# Nanobody design against hydroxyacylglutathione hydrolase

Target, hydroxyacylglutathione hydrolase from Hyphomonas neptunium: MSVLIEIHQFPCLNDNYGYLVHEPGSGRTIAIDTPDAAVYLAEAEKMSWTISEIWNTHWHPDHAGGNLKIKEATGCKIIGPAGEADKIPGIDRRVKGGDTVELGGATATVIDVPGHTLGHIAFHFPDQEAAFVGDAVFALGCGRVFEGTMEMMWESLKRIKKLPKKTQLYCAHEYTASNAKFAVTIEPENKALKEYVAWIEKRRAEDKPTVPALLERELETNPFLRADLPEMQLAMGHAGNAAATFGEIRGRKDRF

Starting nanobody, numbered sequentially along its chain: QVQLQESGGGLVQPGGSLRLSCAASGRIFSIKEASWFRQAPGKEREFVAVAFLEVGFTFYADSVQGRFTVSRDDAKNTVYLQMNSLKPEDTAVYYCAIIVTIRRLGAFEYWGQGTQVTVSA

Predicted structure:
């Protein structure tokens, strides 16, 4: 029997999602990133949870900017990516791909997913079928390549694609409606994508979240995850070259 | 629908200055993030600067740190890149990208069409 976790997803800033993750057996709670310290503390109080650790995906201030205020209020420890540890405010423990981290009885595996930032990581709870991916991938999208290269980002997305298909992807932003507008220009005849777009439009008309996103559906619809398909490579003009195909798709979005 | 208009590029001598503008028009609740990228001939696009406007933080690539400054005019929905002490290595097409919030629709990413900056003696 797998250990249960409770994922509390809540709006932060204008379009971020905040995450508090609680393991009831141990009574321990983590924050995954900290876009808004005051909101996190209020949401933790609402749930009657005490934040014991912060787990950062990357250094950007809308992910790690609340670290110090939450640490001052709670005494929590901060776990963050070794590859950019000097930029993670208040870091106590550095982790990298292949490491494990624990939320009480639940174990997450750290995955290196550089590209958006050079040290970006994801946290995968295999037994709970959840992955917290920050800004590496979004529903129907991927993060902009700020610090890395297109090849680096493609390798990172391949690591996410290899997760079990039933994994729920918890990404950091509500970008799905915007991403959908672009996605249909890449694969206008994709029936699964058309159905997903209709669902997205209904959700957003009702002010409801589109996150988490099921990896299986993303594999069928997200153009940034489909650069390894021969038909996509031909359509993008890079037969046999998935990384170049990804770069073409990203470049088209930049011109969109 | 949001549209971006970039301007301010051109030819300048080494050591000179230019200010690029990225003006957004259309239905916008707020600008969440603004960034600049550049692409030199034969090279991949590279990051120049990003302003995380909701948290008041700006980050620059090492190659431009101390020479380039991002600023904004909220009344005009315009973001600027002030480029000082320009070097021949700064020659590129410069692209702005913004993330805007549109009420009830979420955040949207938009890119400009690019503006040429040439630094030559």
């Amino acid at each position: 029997m797998s250990v249960l976790i409770e994922i509390h997803q809540f709006p932060c800033l204008n379009d971020n999602y905040g995450y508090l993750v609680h393991e009831p057996g141990s009574g321990r709670t983590i924050a995954i990133d900290t876009p808004d310290a005051a909101v996190y503390l209020a949401e933790a109080e609402k749930m009657s949870w005490t934040i014991s650790e912060i787990w950062n995906t990357h250094w950007h201030p809308d992910h790690a900017g609340g670290n110090l205020k939450i640490k001052e209020a709670t005494g929590c420890k901060i776990i963050g990516p070794a590859g950019e540890a000097d930029k993670i405010p208040g870091i106590d423990r550095r982790v990298k791909g292949g490491d494990t981290v624990e939320l009480g009885g639940a174990t997450a595996t750290v995955i290196d997913v550089p590209g958006h930032t050079l040290g970006h990581i994801a946290f995968h709870f295999p037994d709970q079928e959840a992955a917290f991916v920050g800004d590496a991938v979004f529903a129907l999208g991927c993060g902009r390549v700020f610090e890395g290269t297109m090849e680096m980002m493609w390798e990172s997305l391949k690591r996410i694609k290899k997760l079990p298909k039933k994994t729920q992807l918890y990404c950091a932003h509500e970008y799905t409606a915007s991403n959908a507008k672009f996605a249909v220009t890449i694969e206008p005849e994709n029936k699964a994508l058309k159905e997903y777009v209709a669902w997205i439009e209904k959700r957003r008309a009702e002010d409801k979240p589109t996150v988490p996103a099921l990896l299986e559906r993303e594999l069928e619809t997200n153009p940034f995850l489909r650069a390894d398909l021969p038909e996509m490579q031909l359509a993008m003009g890079h037969a046999g070259n998935a990384a170049a195909t990804f770069g073409e798709i990203r470049g088209r979005k930049d011109r969109f | 629908q949001v549209q971006l208009q970039e301007s301010g590029g051109g030819l300048v001598q080494p050591g000179g200055s230019l200010r690029l503008s990225c003006a957004a028009s259309g239905r916008i609740f707020s600008i969440k993030e603004a960034s600049w990228f550049r692409q030199a001939p034969g090279k991949e696009r590279e990051f120049v600067a990003v302003a995380f406007l909701e948290v008041g933080f700006t980050f620059y690539a090492d190659s431009v740190q101390g020479r380039f400054t991002v600023s904004r005019d909220d009344a005009k929905n315009t973001v600027y890149l002030q480029m000082n002490s320009l070097k021949p290595e700064d020659t590129a097409v410069y692209y702005c990208a913004i993330i805007v919030t549109i009420r009830r629709l979420g955040a949207f990413e938009y890119w400009g069409q690019g503006t040429q900056v040439t630094v030559s003696a």

No experimental measurements were used; all structures and binding effects are computational predictions.

## CDR1 and CDR2 at the target's R144 and P61

Trial 1 made E33→M and S35→R in the starting binder, the initial reference. E33 had formed a salt bridge with the target's R144, and S35 a hydrogen bond to the same arginine. The predicted effect was negative. The variant could not be placed reliably on the target. Removing an acid and adding a positive charge beside R144 probably made a poor electrostatic match, though the edits were not tested separately.

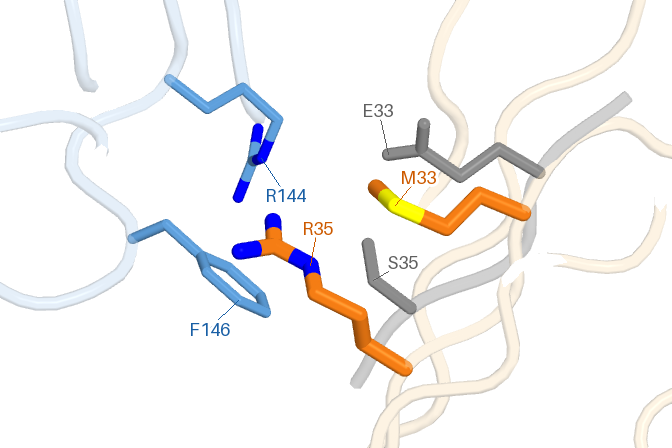
S35→R and E33→M near the target's R144 and F146, with old side chains in gray, new ones in orange and target residues in blue. These views use one predicted model apiece and draw its polar contacts as dashes; the text goes by what most predictions agree on, which may be fewer bonds.

Trial 2 combined K32→G with F52→P. The binder's K32 had hydrogen-bonded to the target's N16, while F52 lay against H60 and P61. This variant ranked lower, and its position on the target was uncertain. Glycine loosens a backbone and proline restricts it, so altered loop shapes, lost contacts or both could have been responsible.

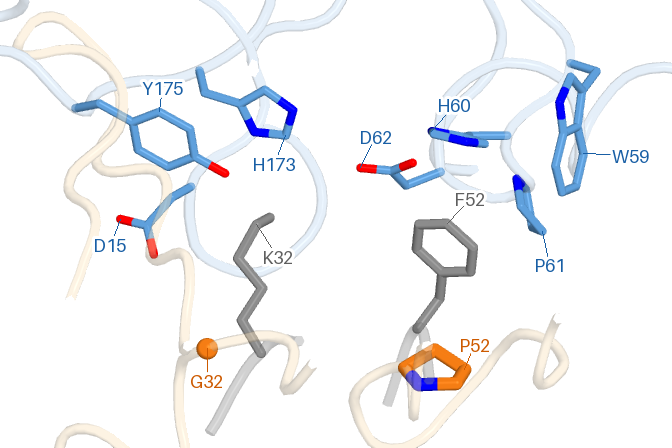
K32→G and F52→P, laid onto the earlier design's pose, near the target's D15, W59 to D62 and Y175.

Trial 3 tested F52→T alone, replacing the ring that rested on the target's H60 and P61. Computed binding went down, again without a trustworthy pose. Threonine was probably too short either to cover that surface or to reach a polar partner instead.

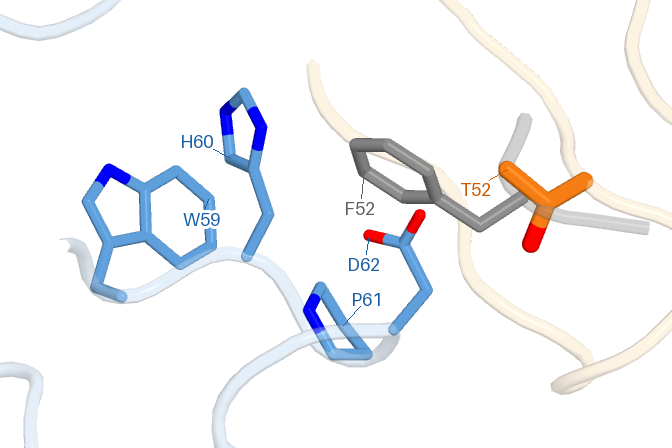
F52→T beside the target's W59, H60, P61 and D62.

## The CDR3 tip and the target's P11 to Y17

Trial 4 introduced L105→F, where the leucine had only grazed the target's A177 and R204. The design ranked higher and became the reference. F105 nestled against the target's P11, N14, D15, N16, Y17 and E174, and its backbone hydrogen-bonded to R204. The binder also gained a backbone bond from G106 to N14 and a salt bridge from E109 to K253, while S30 and K32 lost their hydrogen bonds. The broad ring seemed to settle CDR3 into a site that leucine had not occupied.

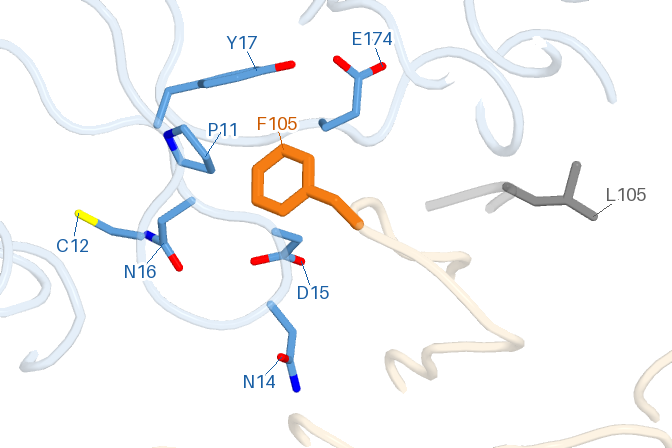
L105→F, with the old binder laid onto the new pose, among the target's P11, N14 to Y17 and E174.

Trial 5 made F105→I, exchanging the ring that lay between the target's P11, Y17 and E174 for a branched side chain. The predicted effect was neutral, and F105 stayed. I105 had no persistent contact, and the binder's G106, G107's neighbour F108 aside, told a similar story: backbone bonds from G106, A107 and E109 disappeared. E109 gained a salt bridge to the target's R144, but the contacts did not readily explain the unchanged rank.

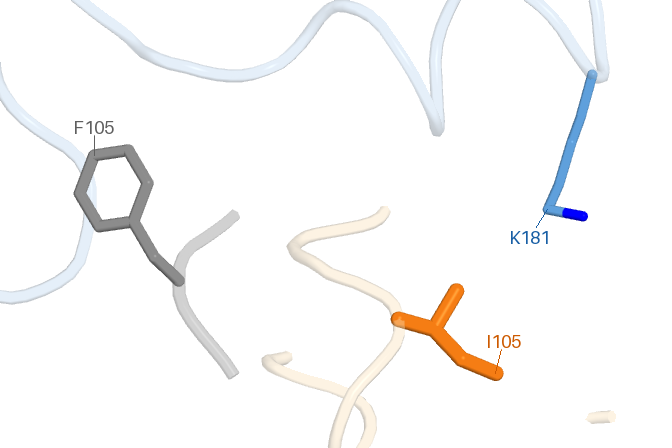
F105→I, with the old binder laid onto the new pose and the target's K181 drawn.

## Binder position 35 and the target's R144

Trial 6 paired S35→E with R104→N. S35 had hydrogen-bonded to the target's R144, and R104 had merely brushed N14. Computed binding went down sharply, and no reliable pose emerged. Glutamate might seem a natural partner for arginine, but it may have been too large here, or repelled by the binder's nearby E33. The edit at 104 could also have contributed.

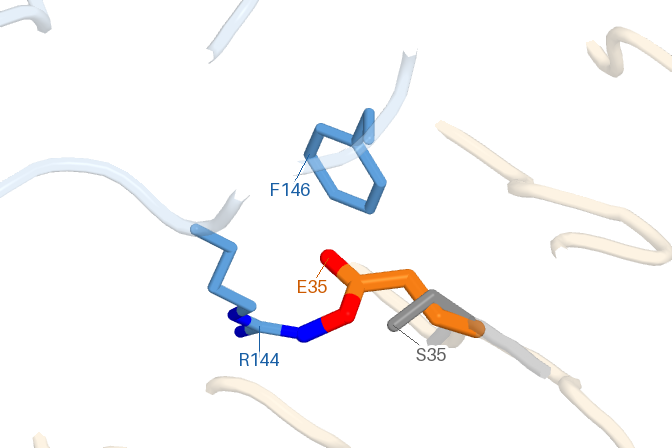
S35→E near the target's R144 and F146.

Trial 7 changed only S35→I, removing the hydroxyl that bonded to the target's R144. It ranked lower. Isoleucine pressed against R144 and F146, but the binder's E33 lost its salt bridge to R144 and I99 lost contact with it; E109 switched from the target's R250 to R144. Together with the arginine and glutamate variants, this suggested that extra bulk at 35 disturbed the arrangement around R144.

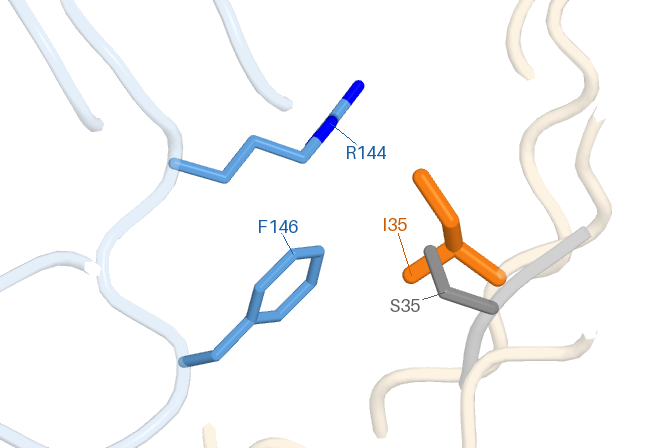
S35→I against the target's R144 and F146.

## The loops around the target's N14

Trial 8 brought together E54→F and F105→V. The binder's E54 had touched the target's L13 and hydrogen-bonded to both side chain and backbone of N14, despite lying near the acidic D15; F105 had occupied the site by P11 and Y17. The predicted effect was negative. F54 still touched N14 but could not form those bonds, while V105 only skimmed A177 and R204. Both losses were plausible causes.

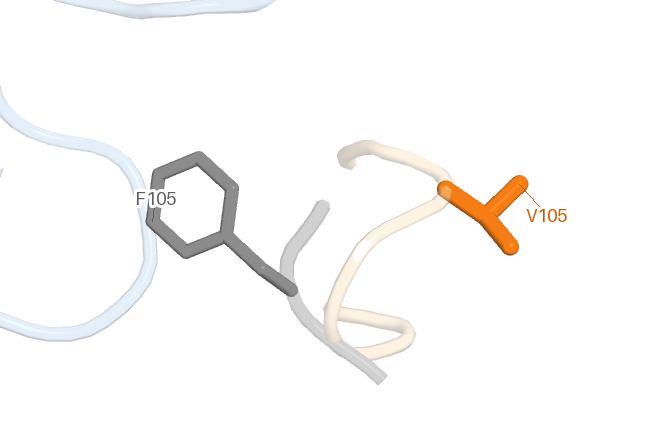
F105→V, with the old binder laid onto the new pose and no target residue close enough to draw.

In trial 9 the edits were F105→K and F108→T, replacing the ring beside the target's Y17 and another lying on A177, S178 and K181. Computed binding went down. K105 made only a glancing contact with R204, T108 retained just S178, and the binder's G106 and E109 lost backbone bonds. Lysine may have been a poor fit near the positive R204, although the double edit left the cause open.

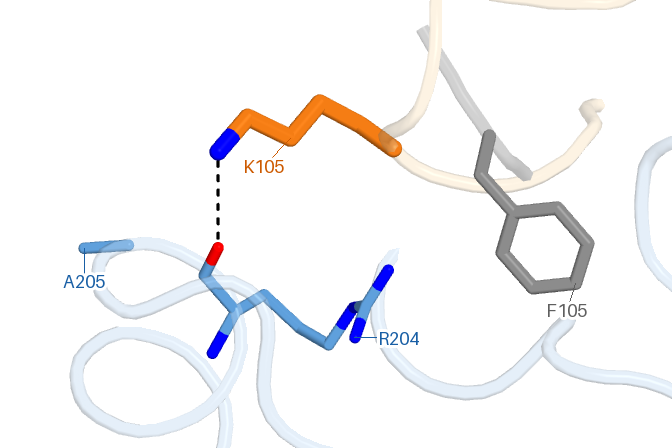
F105→K, with the old binder laid onto the new pose, near the target's R204 and A205.

Trial 10 tried G106→H at a glycine whose backbone bonded to that of the target's N14. It ranked about level with the reference and was not kept. Histidine lost that bond and hardly reached R204 and D207. The binder's A107 and E109 also lost backbone bonds, but S30, K32 and R104 gained hydrogen bonds to the target's N14, Y175 and L13, respectively. The exchanges may have roughly cancelled.

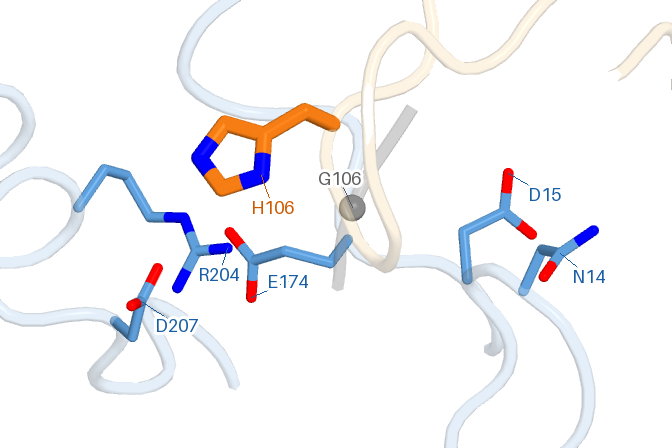
G106→H near the target's N14, D15, E174, R204 and D207.

## The target's charged residues D62, R144 and D15

Trial 11 combined F52→Q with A97→E. F52 had covered the target's H60 and P61, whereas A97 had scarcely reached R144. The predicted effect was positive, and both edits entered the reference. Q52 hydrogen-bonded to the target's D62, and E97 lay along R144 and formed a salt bridge with it, as the binder's I99 and W111 lost contact with that arginine. Glutamine apparently had the reach that threonine lacked, and position 97 had room for an acid. Neither edit could be credited alone.

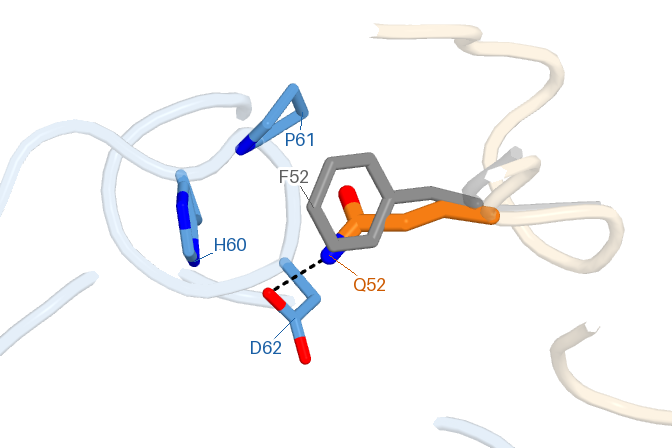
F52→Q beside the target's H60, P61 and D62.

Trial 12 made K32→L. In the current reference, this lysine touched the target's D15 and formed salt bridges with D15 and D62. Computed binding went up, and L32 was carried forward. Leucine sat against N14 and D15, with no other contact changes. Charged groups pay a price for shedding water, so a compact nonpolar side chain may have served better than the salt bridges did.

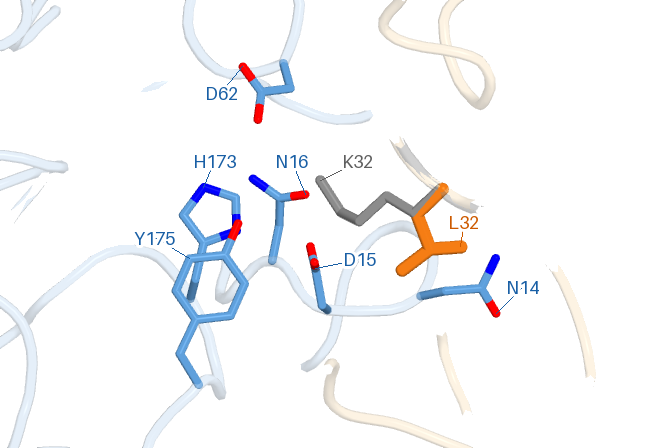
K32→L among the target's N14, D15, N16, D62 and Y175.

## CDR3 along the target's E174 to S178 and R204

Trial 13 tested F108→T by itself, removing the ring from the target's A177, S178 and K181. Computed binding was essentially unchanged, so F108 remained. Threonine hydrogen-bonded to S178, while the binder's E109 lost its backbone bond to that serine. The tolerance here suggested that F105→K had been the more costly edit in trial 9, although the reference had since changed.

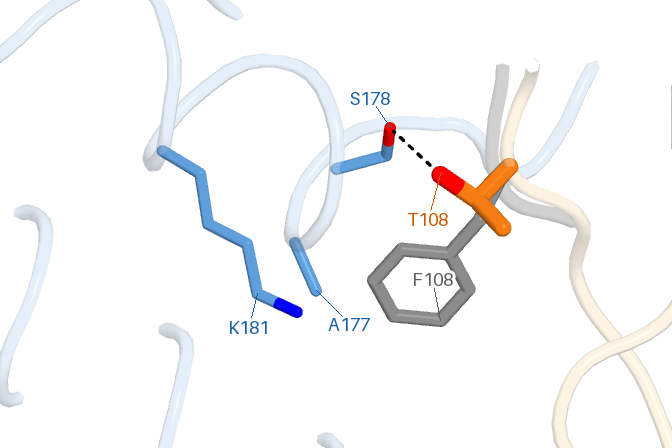
F108→T beside the target's A177, S178 and K181.

Trial 14 introduced R104→G and A107→G. R104 had by then formed a salt bridge with the target's D207; A107 touched D15 and Y175 and shared a backbone bond with E174. The variant ranked higher and replaced the reference. G104 only grazed N14, G107 preserved the bond to E174, and the binder's Q52 gained a bond to the backbone of D62. Lost side-chain contacts did not explain the gain. Glycine's conformational freedom may have eased the turn around F105, through either edit or both.

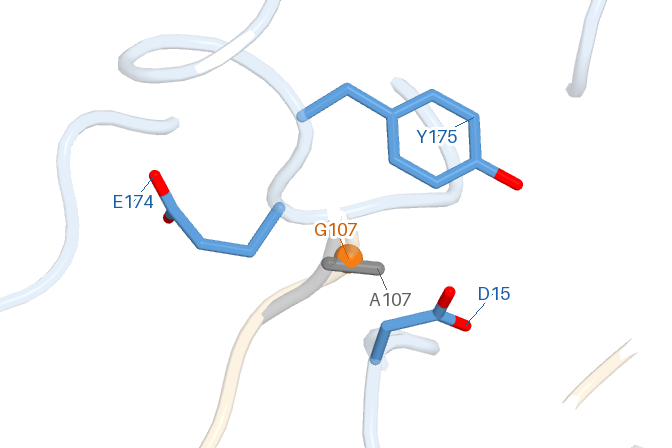
A107→G near the target's D15, E174 and Y175.

Trial 15 made E109→Q. The glutamate had formed salt bridges with the target's R250 and K253 and a backbone bond to S178, while sitting near the like-charged D254. The predicted effect was negligible, and E109 was retained. Glutamine kept the backbone bond, hydrogen-bonded to K253 and touched Y175. These contacts and relief from repulsion probably offset the missing salt bridges.

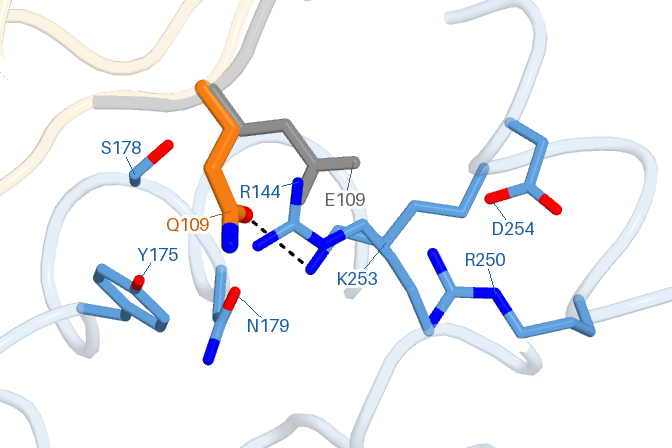
E109→Q among the target's Y175, S178, R250, K253 and D254.

Trial 16 paired F105→M with F108→I. F105 had filled the site around the target's P11 and Y17, and F108 had rested on A177 and S178. This design ranked lower. Methionine kept much of the site and the backbone bond to R204 but lost N14 and E174. I108 touched only S178, and the binder's E109 lost its backbone bond there. A flexible chain may have fitted less snugly than the ring, though I108 could have shared the cost.

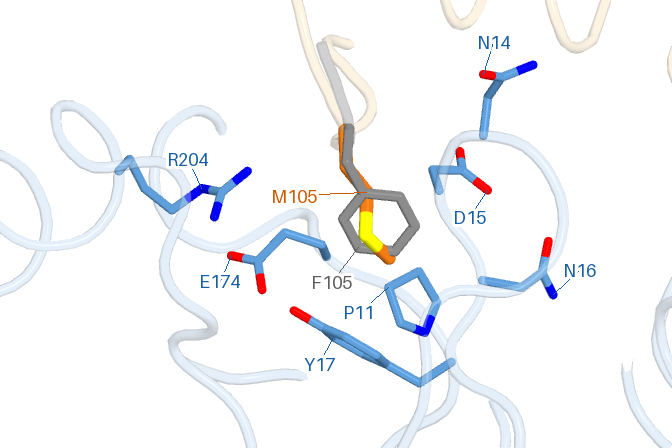
F105→M among the target's P11, N14 to Y17, E174 and R204.

Trial 17 made F105→G, removing the side chain that spanned the target's P11, N14 to Y17 and E174. Computed binding went down. Glycine retained only a faint contact with R204. This single edit supported a real contribution from the ring, although isoleucine's earlier tie showed that occupying this site was not the only route to a comparable rank.

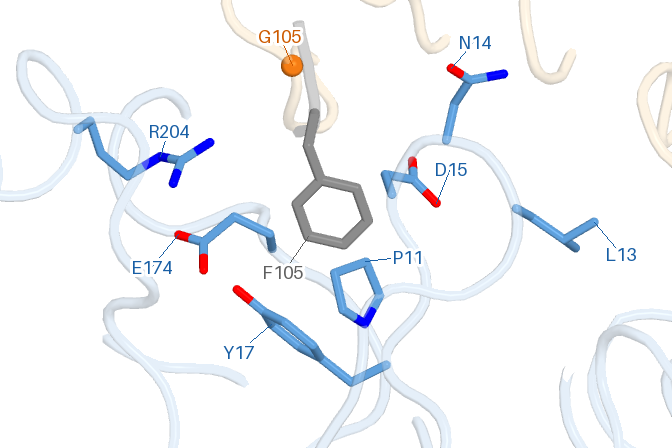
F105→G near the target's P11, L13, N14, D15, Y17, E174 and R204.

## The whole interface

The best design was the reference from trial 14, carrying K32→L, F52→Q, A97→E, R104→G, L105→F and A107→G. It ranked far higher than the start, and its interface was predicted with confidence.

Its sequence: QVQLQESGGGLVQPGGSLRLSCAASGRIFSILEASWFRQAPGKEREFVAVAQLEVGFTFYADSVQGRFTVSRDDAKNTVYLQMNSLKPEDTAVYYCEIIVTIRGFGGFEYWGQGTQVTVSA

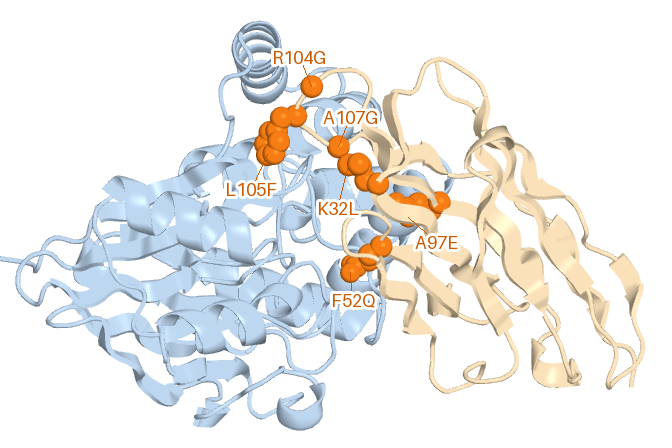
The whole final complex, with the target in pale blue, the binder in pale orange and side chains that differ from the start as orange spheres.

Around the target's R144, the predictions favored acids at binder positions 33 and 97 with a small serine at 35. At the site by the target's P11 and Y17, they favored phenylalanine at 105, in a loop with glycines at 104 and 107 and backbone bonds to N14, E174 and R204. Leucine at 32 suited the target's N14 and D15, and glutamine at 52, introduced together with E97, reached D62.

The binder's E54 supplied hydrogen bonds to the target's N14, while F37 and F47 covered F146, though none was tested alone. Positions 106, 108 and 109 each tolerated a substitution. The predictions argued against enlarging position 35, putting a short side chain at 52, or stripping the side chain from 105. They also cautioned against prizing every salt bridge, since designs that gave up those of K32 and R104 ranked higher.